# Design review of a nanobody against SAT2

The target was SAT2 from Flustrina.

Target sequence, possibly a single domain: MEGFKIRKATKDDCSEILLMIKELAAFEEMPSDVVKISEETLIEDGFNSNPPFFHAAMADLDGVSVGYVVYYYCYSAFQGGQLLYLEDLYVKESYRGKGYGKKLLKYLMEEAMRQECVCMQWCVLNWNIKAIDFYKSLGAYDLTLKDNIHMYRLYQDTMKKLVA

Starting nanobody, numbered sequentially along the chain: QVQLQESGGGLVQAGGSLRLSCAASGRTDSIYGVAWFRQTPGKEREFVAAIDWDDDTTLYADSVKGRLTISRGNAKNTVSLQMNVLKPDDTAVYYCAANANPFTPGKVYWGQGTQVTVSS

Predicted starting complex, target first:
Amino acid sequence: MEGFKIRKATKDDCSEILLMIKELAAFEEMPSDVVKISEETLIEDGFNSNPPFFHAAMADLDGVSVGYVVYYYCYSAFQGGQLLYLEDLYVKESYRGKGYGKKLLKYLMEEAMRQECVCMQWCVLNWNIKAIDFYKSLGAYDLTLKDNIHMYRLYQDTMKKLVA
Amino acid sequence: QVQLQESGGGLVQAGGSLRLSCAASGRTDSIYGVAWFRQTPGKEREFVAAIDWDDDTTLYADSVKGRLTISRGNAKNTVSLQMNVLKPDDTAVYYCAANANPFTPGKVYWGQGTQVTVSS
Repeated sequence: MEGFKIRKATKDDCSEILLMIKELAAFEEMPSDVVKISEETLIEDGFNSNPPFFHAAMADLDGVSVGYVVYYYCYSAFQGGQLLYLEDLYVKESYRGKGYGKKLLKYLMEEAMRQECVCMQWCVLNWNIKAIDFYKSLGAYDLTLKDNIHMYRLYQDTMKKLVA
Repeated sequence: QVQLQESGGGLVQAGGSLRLSCAASGRTDSIYGVAWFRQTPGKEREFVAAIDWDDDTTLYADSVKGRLTISRGNAKNTVSLQMNVLKPDDTAVYYCAANANPFTPGKVYWGQGTQVTVSS
């Protein structure tokens, strides 16, 4: 039972990451402009690109992948430096409730400090009761509540129209 | 993939009660939480209530506390919304939604909705 390990992902992990992404984000039918998920895209964007568009780490238990994180670095002029953005944190359903999500988050905090990031940032659904309670217990600052910030997105079709 | 189907909507007089149900099918063992939302024409969807799939912890919008109760339904993989002392302002399409990721945002599955109409 002591075989739990978190490690940086390699190209060889992309098939397993893809399976877990599909569990997380299952799509039945995709319009042409919705997320395309393929092993080849993960390999190209995360491992063949320089710099990579994302980074990933795997949580393994006794040689079996039980979870992953996907993250990337971006810049905050207001915070005065680089930050680590947590995109995905996922633990397979049968392995939940064992503290593995906390260990993955801790791994990212250690990585953020190693890379001299000024902060780590992420989102959560506002009805995800347990996750919000956990993040508050860490002392995380709720940007939406305290600073009244909205997160906006322009989708590709809209951008195409606006710049045409 | 998770499929959600609401039922129990209808026409009711003010002061009356309705019980909505949300039935989940497909990969239901991956559901982390279920929420009810409602929407009137021309407005954004409004959060009503949520329930944690594991331990039944609940969360309510302030506008509905004390009148609406979310709970696990009697049938497997169902969630109920008991609606008491209904007001005309409760008239809306009610949707259930399911979340399958306990940590960061993921896909949110939506039902088709059920109409609730409260007459004065």

Every structure and effect described here was predicted, and none was measured.

## CDR3 and its neighbours

The first candidate changed binder Val34 to Glu in CDR1 and Pro105 to Ala in CDR3. Val34 had no consistent target contact, whereas Pro105 rested against target Cys123, Val124 and Leu125. Predicted binding was greatly reduced, and no reliable pose emerged. Losing the proline ring or charging a probably buried site could each explain this.

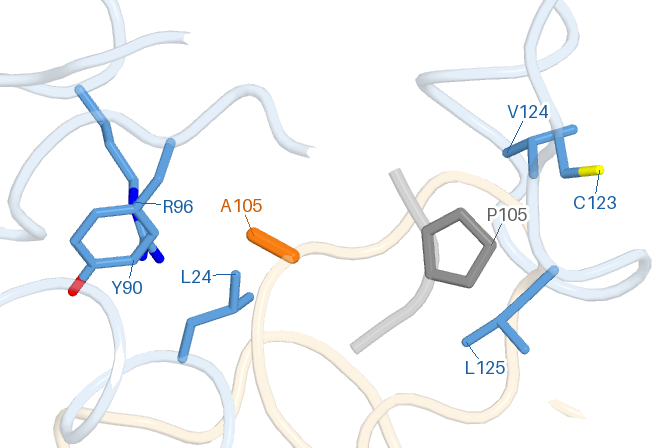
Pro105 to Ala overlaid on the earlier pose, with the old side chain gray, the new one orange, and target residues including Cys123, Val124 and Leu125 blue. Here and below, any dashes link polar atoms that lie close in one sampled model; the discussion ignores those that don't recur across predictions.

Next came Asn99 to Thr and Pro102 to Phe, both in CDR3. Asn99 touched target Leu125 and Trp127; Pro102 touched target Arg96 and hydrogen-bonded through its backbone to Asn128. The candidate was far superior by the score and became the working design. Thr99 kept the same partners, while Phe102 retained the backbone bond and lay against target Lys130, Ala131 and Phe134. Binder Ser30 gained a backbone bond to target Arg96, and binder Phe103 reached target Phe134. Aromatic packing on the target helix plausibly helped, although this pairing isolated neither replacement.

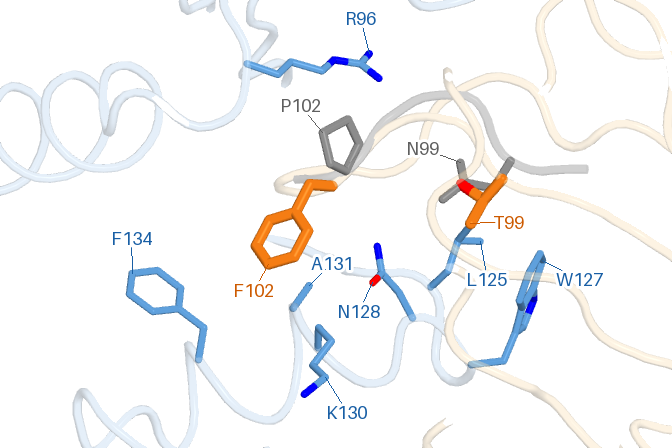
Pro102 to Phe and Asn99 to Thr, with target Leu125, Trp127, Lys130 and Phe134.

Ala50 to Asn in CDR2 was paired with Phe102 to Tyr. Ala50 now only grazed target Trp127 and Ile129, while Phe102 held its helix contacts. The pair underperformed badly in silico and could not be placed confidently. Both added polar groups where nonpolar packing may have been needed.

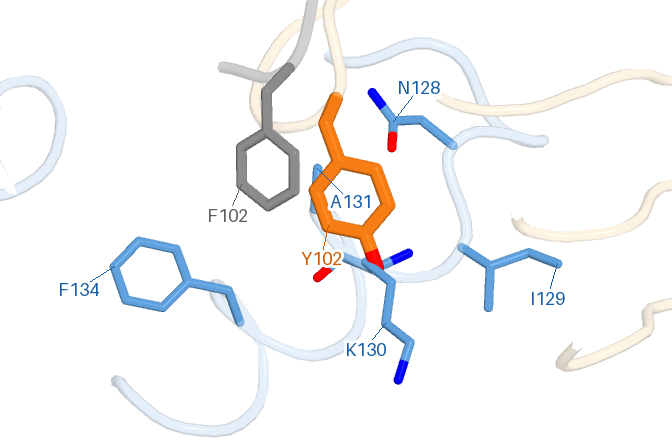
Phe102 to Tyr overlaid on the earlier pose, with target Lys130, Ala131 and Phe134.

Another candidate combined Ile51 to Phe in CDR2 with Phe103 to Leu. Ile51 brushed target Ile129; Phe103 sat among target Leu89, Gly101, Lys102 and Phe134, its backbone bonded to Tyr135. These replacements were predicted to destabilize the complex severely, leaving no dependable pose. Leucine may have underfilled the pocket, or Phe51 may have crowded the nanobody's core.

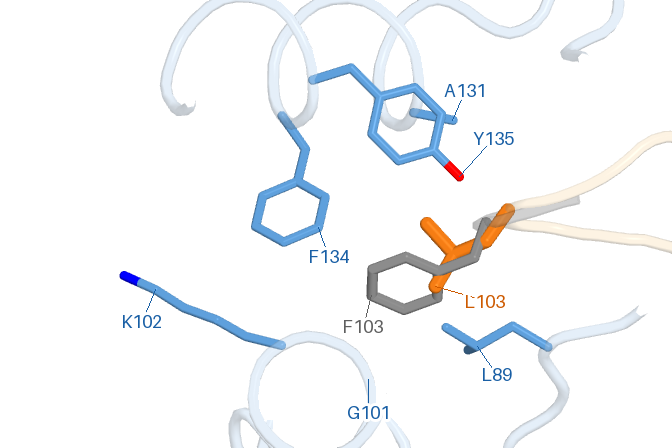
Phe103 to Leu, with target Leu89, Lys102, Phe134 and Tyr135.

Phe102 to Leu and Phe103 to Glu replaced both binder rings that met target Phe134. The result was far inferior by the score, with no trustworthy placement. Charge in a largely nonpolar pocket was a likely cost, though inseparable from the change at 102.

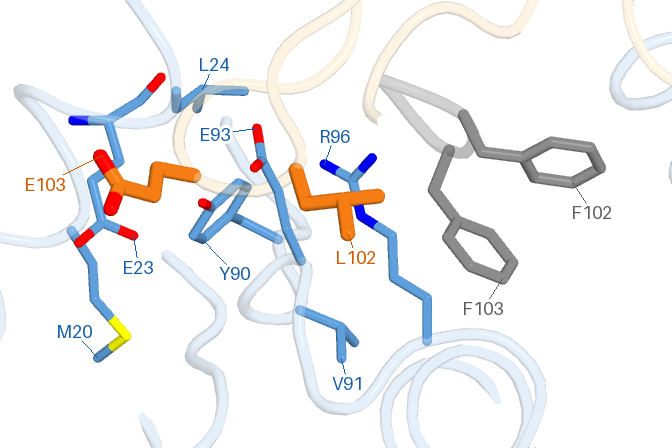
Phe102 to Leu and Phe103 to Glu overlaid on the earlier pose, with target Leu24, Tyr90, Val91 and Arg96.

## Polar contacts across the loops

Ser30 to Gln in CDR1 accompanied Asp55 to Asn in CDR2. Ser30 touched target Glu93 and bonded to Arg96, and Asp55 formed a salt bridge with target Lys130. Predicted binding was reduced. Gln30 kept only the Glu93 contact, and neutral Asn55 had no steady partner, so either lost interaction could have been responsible.

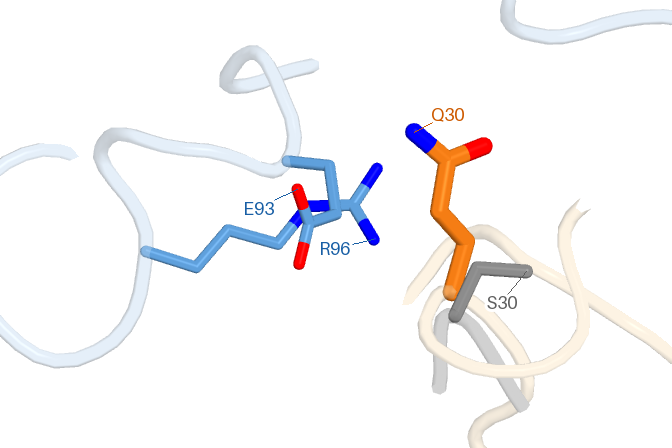
Ser30 to Gln, with target Glu93 and Arg96.

The next replacements were Tyr32 to Asp in CDR1 and Lys107 to Val in CDR3. Tyr32 leaned on target Arg96; Lys107 touched target Ala25 and shared a backbone hydrogen bond with Leu24. In silico the candidate underperformed heavily, and its pose was uncertain. Aspartate may not have compensated for the ring, or branched valine may have distorted the backbone pairing.

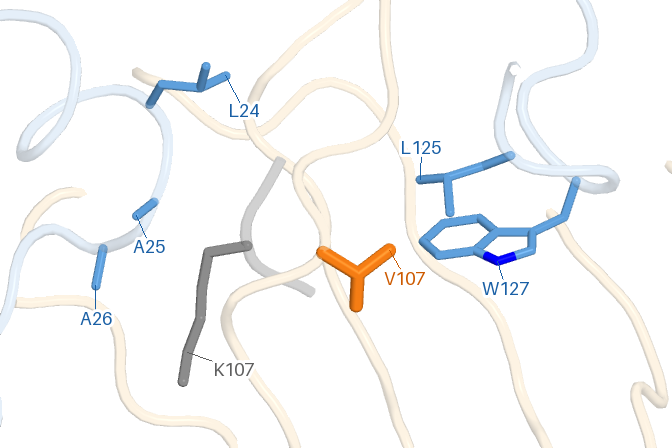
Lys107 to Val, with target Leu24, Ala25 and Ala26.

Asp52 to Gln in CDR2 came with Asn101 to Gln in CDR3. Asp52 contacted target Lys130, while Asn101 touched target Leu24 and hydrogen-bonded to Leu89 and Asn128. This was inferior by the score. Gln52 added target Ile129, and binder Asp54 gained a salt bridge to target Lys130. Gln101 kept its bonds but lost the Leu24 contact, perhaps because the longer amide fitted less snugly.

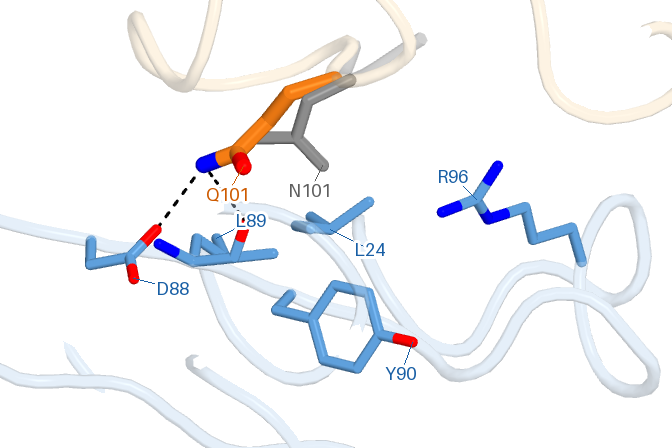
Asn101 to Gln, with target Leu24, Asp88 and Leu89.

## The rim of the interface

In CDR2, Thr58 to Ile was combined with Leu59 to Gly. Leu59 lay against target Ile129, which Thr58 scarcely reached. The pair was predicted to destabilize the complex. Both new residues merely skimmed Ile129, suggesting that the leucine's hydrophobic contact went unreplaced.

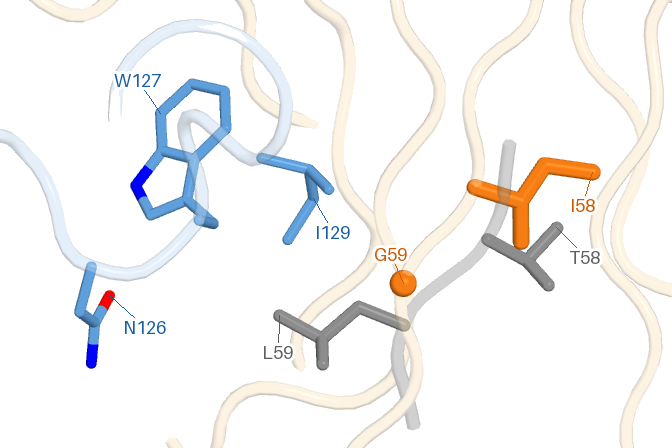
Thr58 to Ile and Leu59 to Gly, with target Asn126, Trp127 and Ile129.

Gly106 to Ile altered a CDR3 residue that hardly contacted target Leu24. It underperformed the working design in silico. Ile106 did pack against target Leu24 and Asp88, so the cost may have lain in a loop shape that suited glycine.

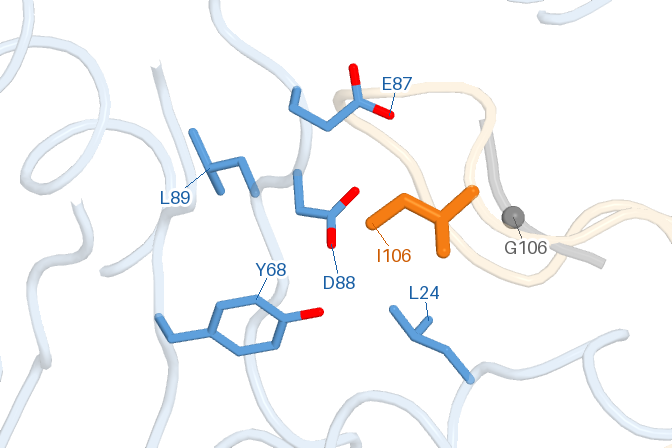
Gly106 to Ile, with target Leu24, Tyr68 and Asp88.

Ala100 to Val enlarged a CDR3 residue whose backbone bonded to target Arg96. Predicted binding was essentially unchanged, and alanine stayed. The bond persisted, as might be expected of a main-chain contact.

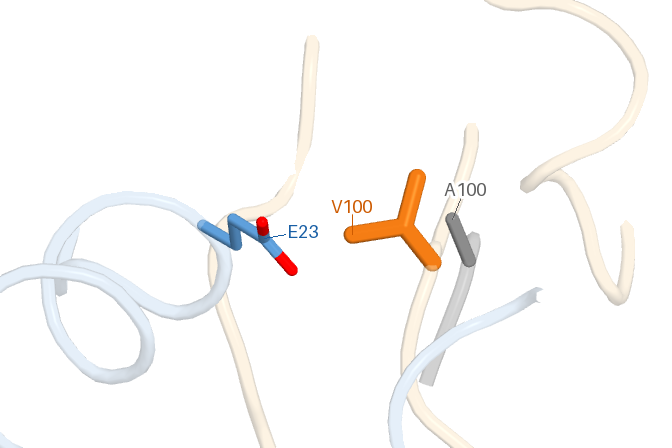
Ala100 to Val, with target Glu23.

Asp29 to Ser in CDR1 and Asp54 to Ser in CDR2 removed two negative charges. Asp29 sat near the similarly charged target Glu93, while Asp54 had no regular partner. The candidate outperformed the working design in silico and replaced it. Ser29 hydrogen-bonded to Glu93, Ser54 stayed free, and binder Gln1 reached target Ala26. Relief of repulsion seemed the likeliest reason, although neither replacement was tested alone.

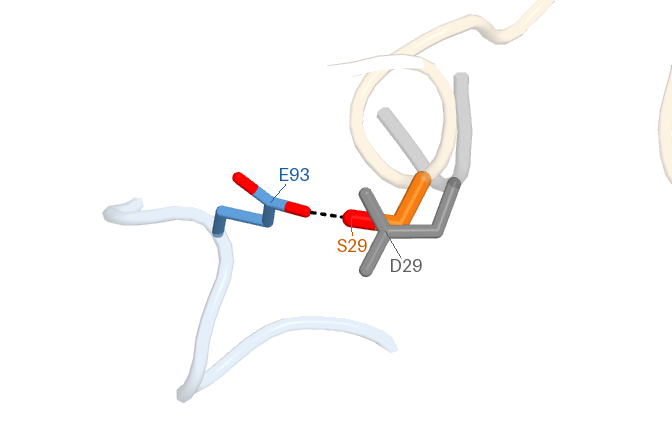
Asp29 to Ser, with target Glu93.

## Around target Trp127 and Lys130

Thr99 to Asn restored the binder's original residue where threonine touched target Leu125 and Trp127. Predicted binding was improved, and Asn99 was carried forward. Its partners were the same and the Gln1 contact disappeared, so the contacts did not explain the gain. The result suggested that Phe102 had driven the earlier joint improvement.

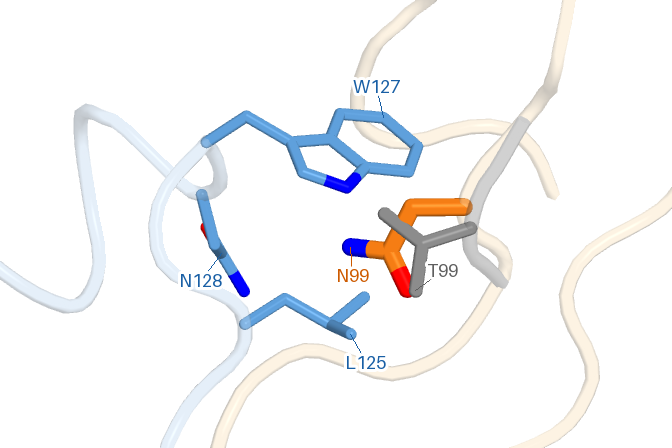
Thr99 to Asn, with target Leu125, Trp127 and Asn128.

Ile51 to Ser was tried with Ala97 to Val in CDR3. Ile51 lightly touched target Ile129, and Ala97 abutted target Trp127. By the score this was far inferior, and no credible pose was found. Valine may have crowded the tryptophan, or the nanobody's core may have needed isoleucine's shape at 51.

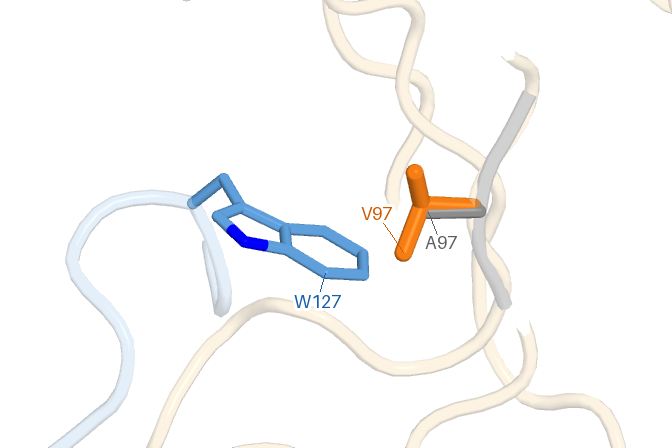
Ala97 to Val overlaid on the earlier pose, with target Trp127.

Ser54 to Gly trimmed a binder residue in marginal contact with target Lys130. The candidate was about level by the score, so serine remained. Gly54 made no lasting contact, suggesting that this side chain contributed little.

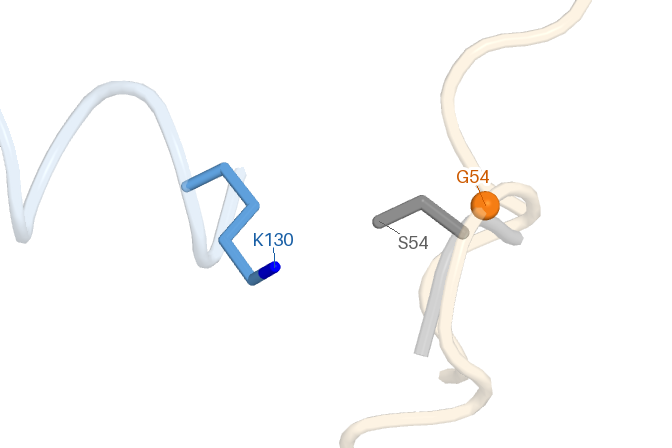
Ser54 to Gly, with target Lys130.

Ala50 to Asp changed a binder residue that by then rested against target Trp127 again. It was predicted to destabilize the complex greatly. Asp50 hardly reached the ring, and backbone bonds from binder Ala100 to target Arg96 and binder Asn101 to target Asn128 vanished. Charge probably disrupted the tryptophan's nonpolar seat, consistent with the earlier Asn50 candidate.

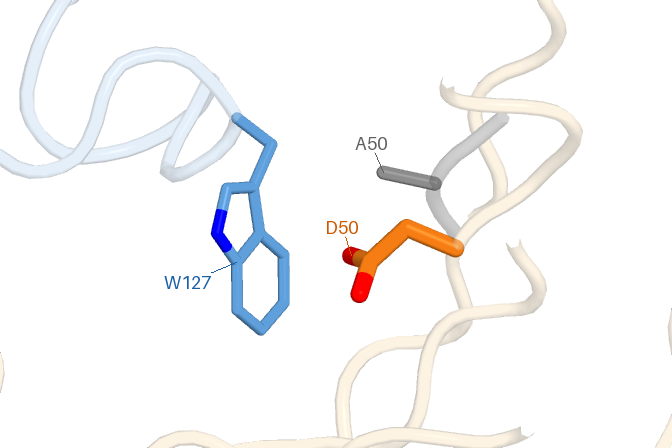
Ala50 to Asp, with target Trp127.

## CDR3 beside target Leu24

Gly106 to Tyr placed a ring where the binder had only brushed target Leu24. Predicted binding was reduced. Tyr106 grazed target Ile21, Tyr68 and Asp88, while binder Lys107 lost its bond to target Leu24 and binder Phe103 left target Lys102. As with isoleucine, bulk here probably strained the loop.

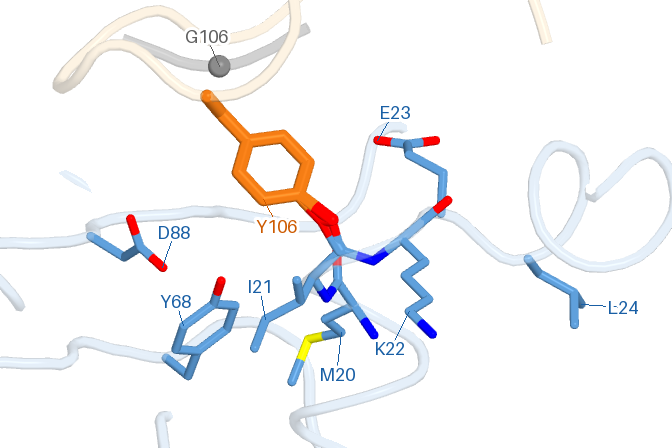
Gly106 to Tyr, with target Ile21, Leu24, Tyr68 and Asp88.

## The whole interface

The best design carried Asp29 to Ser, Asp54 to Ser and Pro102 to Phe. It was far superior to the start by the score, and its interface was confidently predicted.

Final sequence: QVQLQESGGGLVQAGGSLRLSCAASGRTSSIYGVAWFRQTPGKEREFVAAIDWSDDTTLYADSVKGRLTISRGNAKNTVSLQMNVLKPDDTAVYYCAANANFFTPGKVYWGQGTQVTVSS

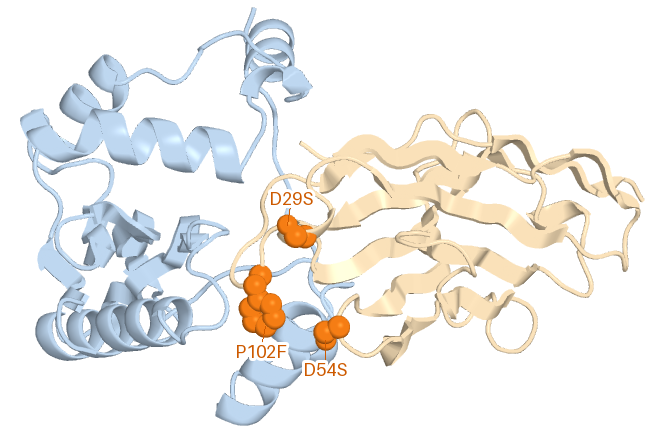
The final complex, with the target pale blue, the binder pale orange and side chains differing from the start as orange spheres.

The predictions favored a nonpolar seat for target Trp127, lined by binder Ala35, Phe37, Phe47, Ala50, Ala97 and Val108, with Asn preferred to Thr at 99. In CDR3 they favored Phe102 against the target helix at Lys130 and Ala131, and Phe103 between target Leu89 and Phe134. Binder Pro105 added packing, while Asn101, Thr104 and Lys107 hydrogen-bonded to the target backbone. At the edges, the preferred binder had neutral Ser29 beside target Glu93, acidic Asp55 beside target Lys130, and hydrophobic Leu59 on target Ile129.

The clearest things to avoid in the binder were negative charge at 50 and bulk at 106. Replacing Tyr32, Ile51, Ala97, Pro105, Lys107 or either CDR3 phenylalanine also looked risky, though those predictions came only from paired replacements.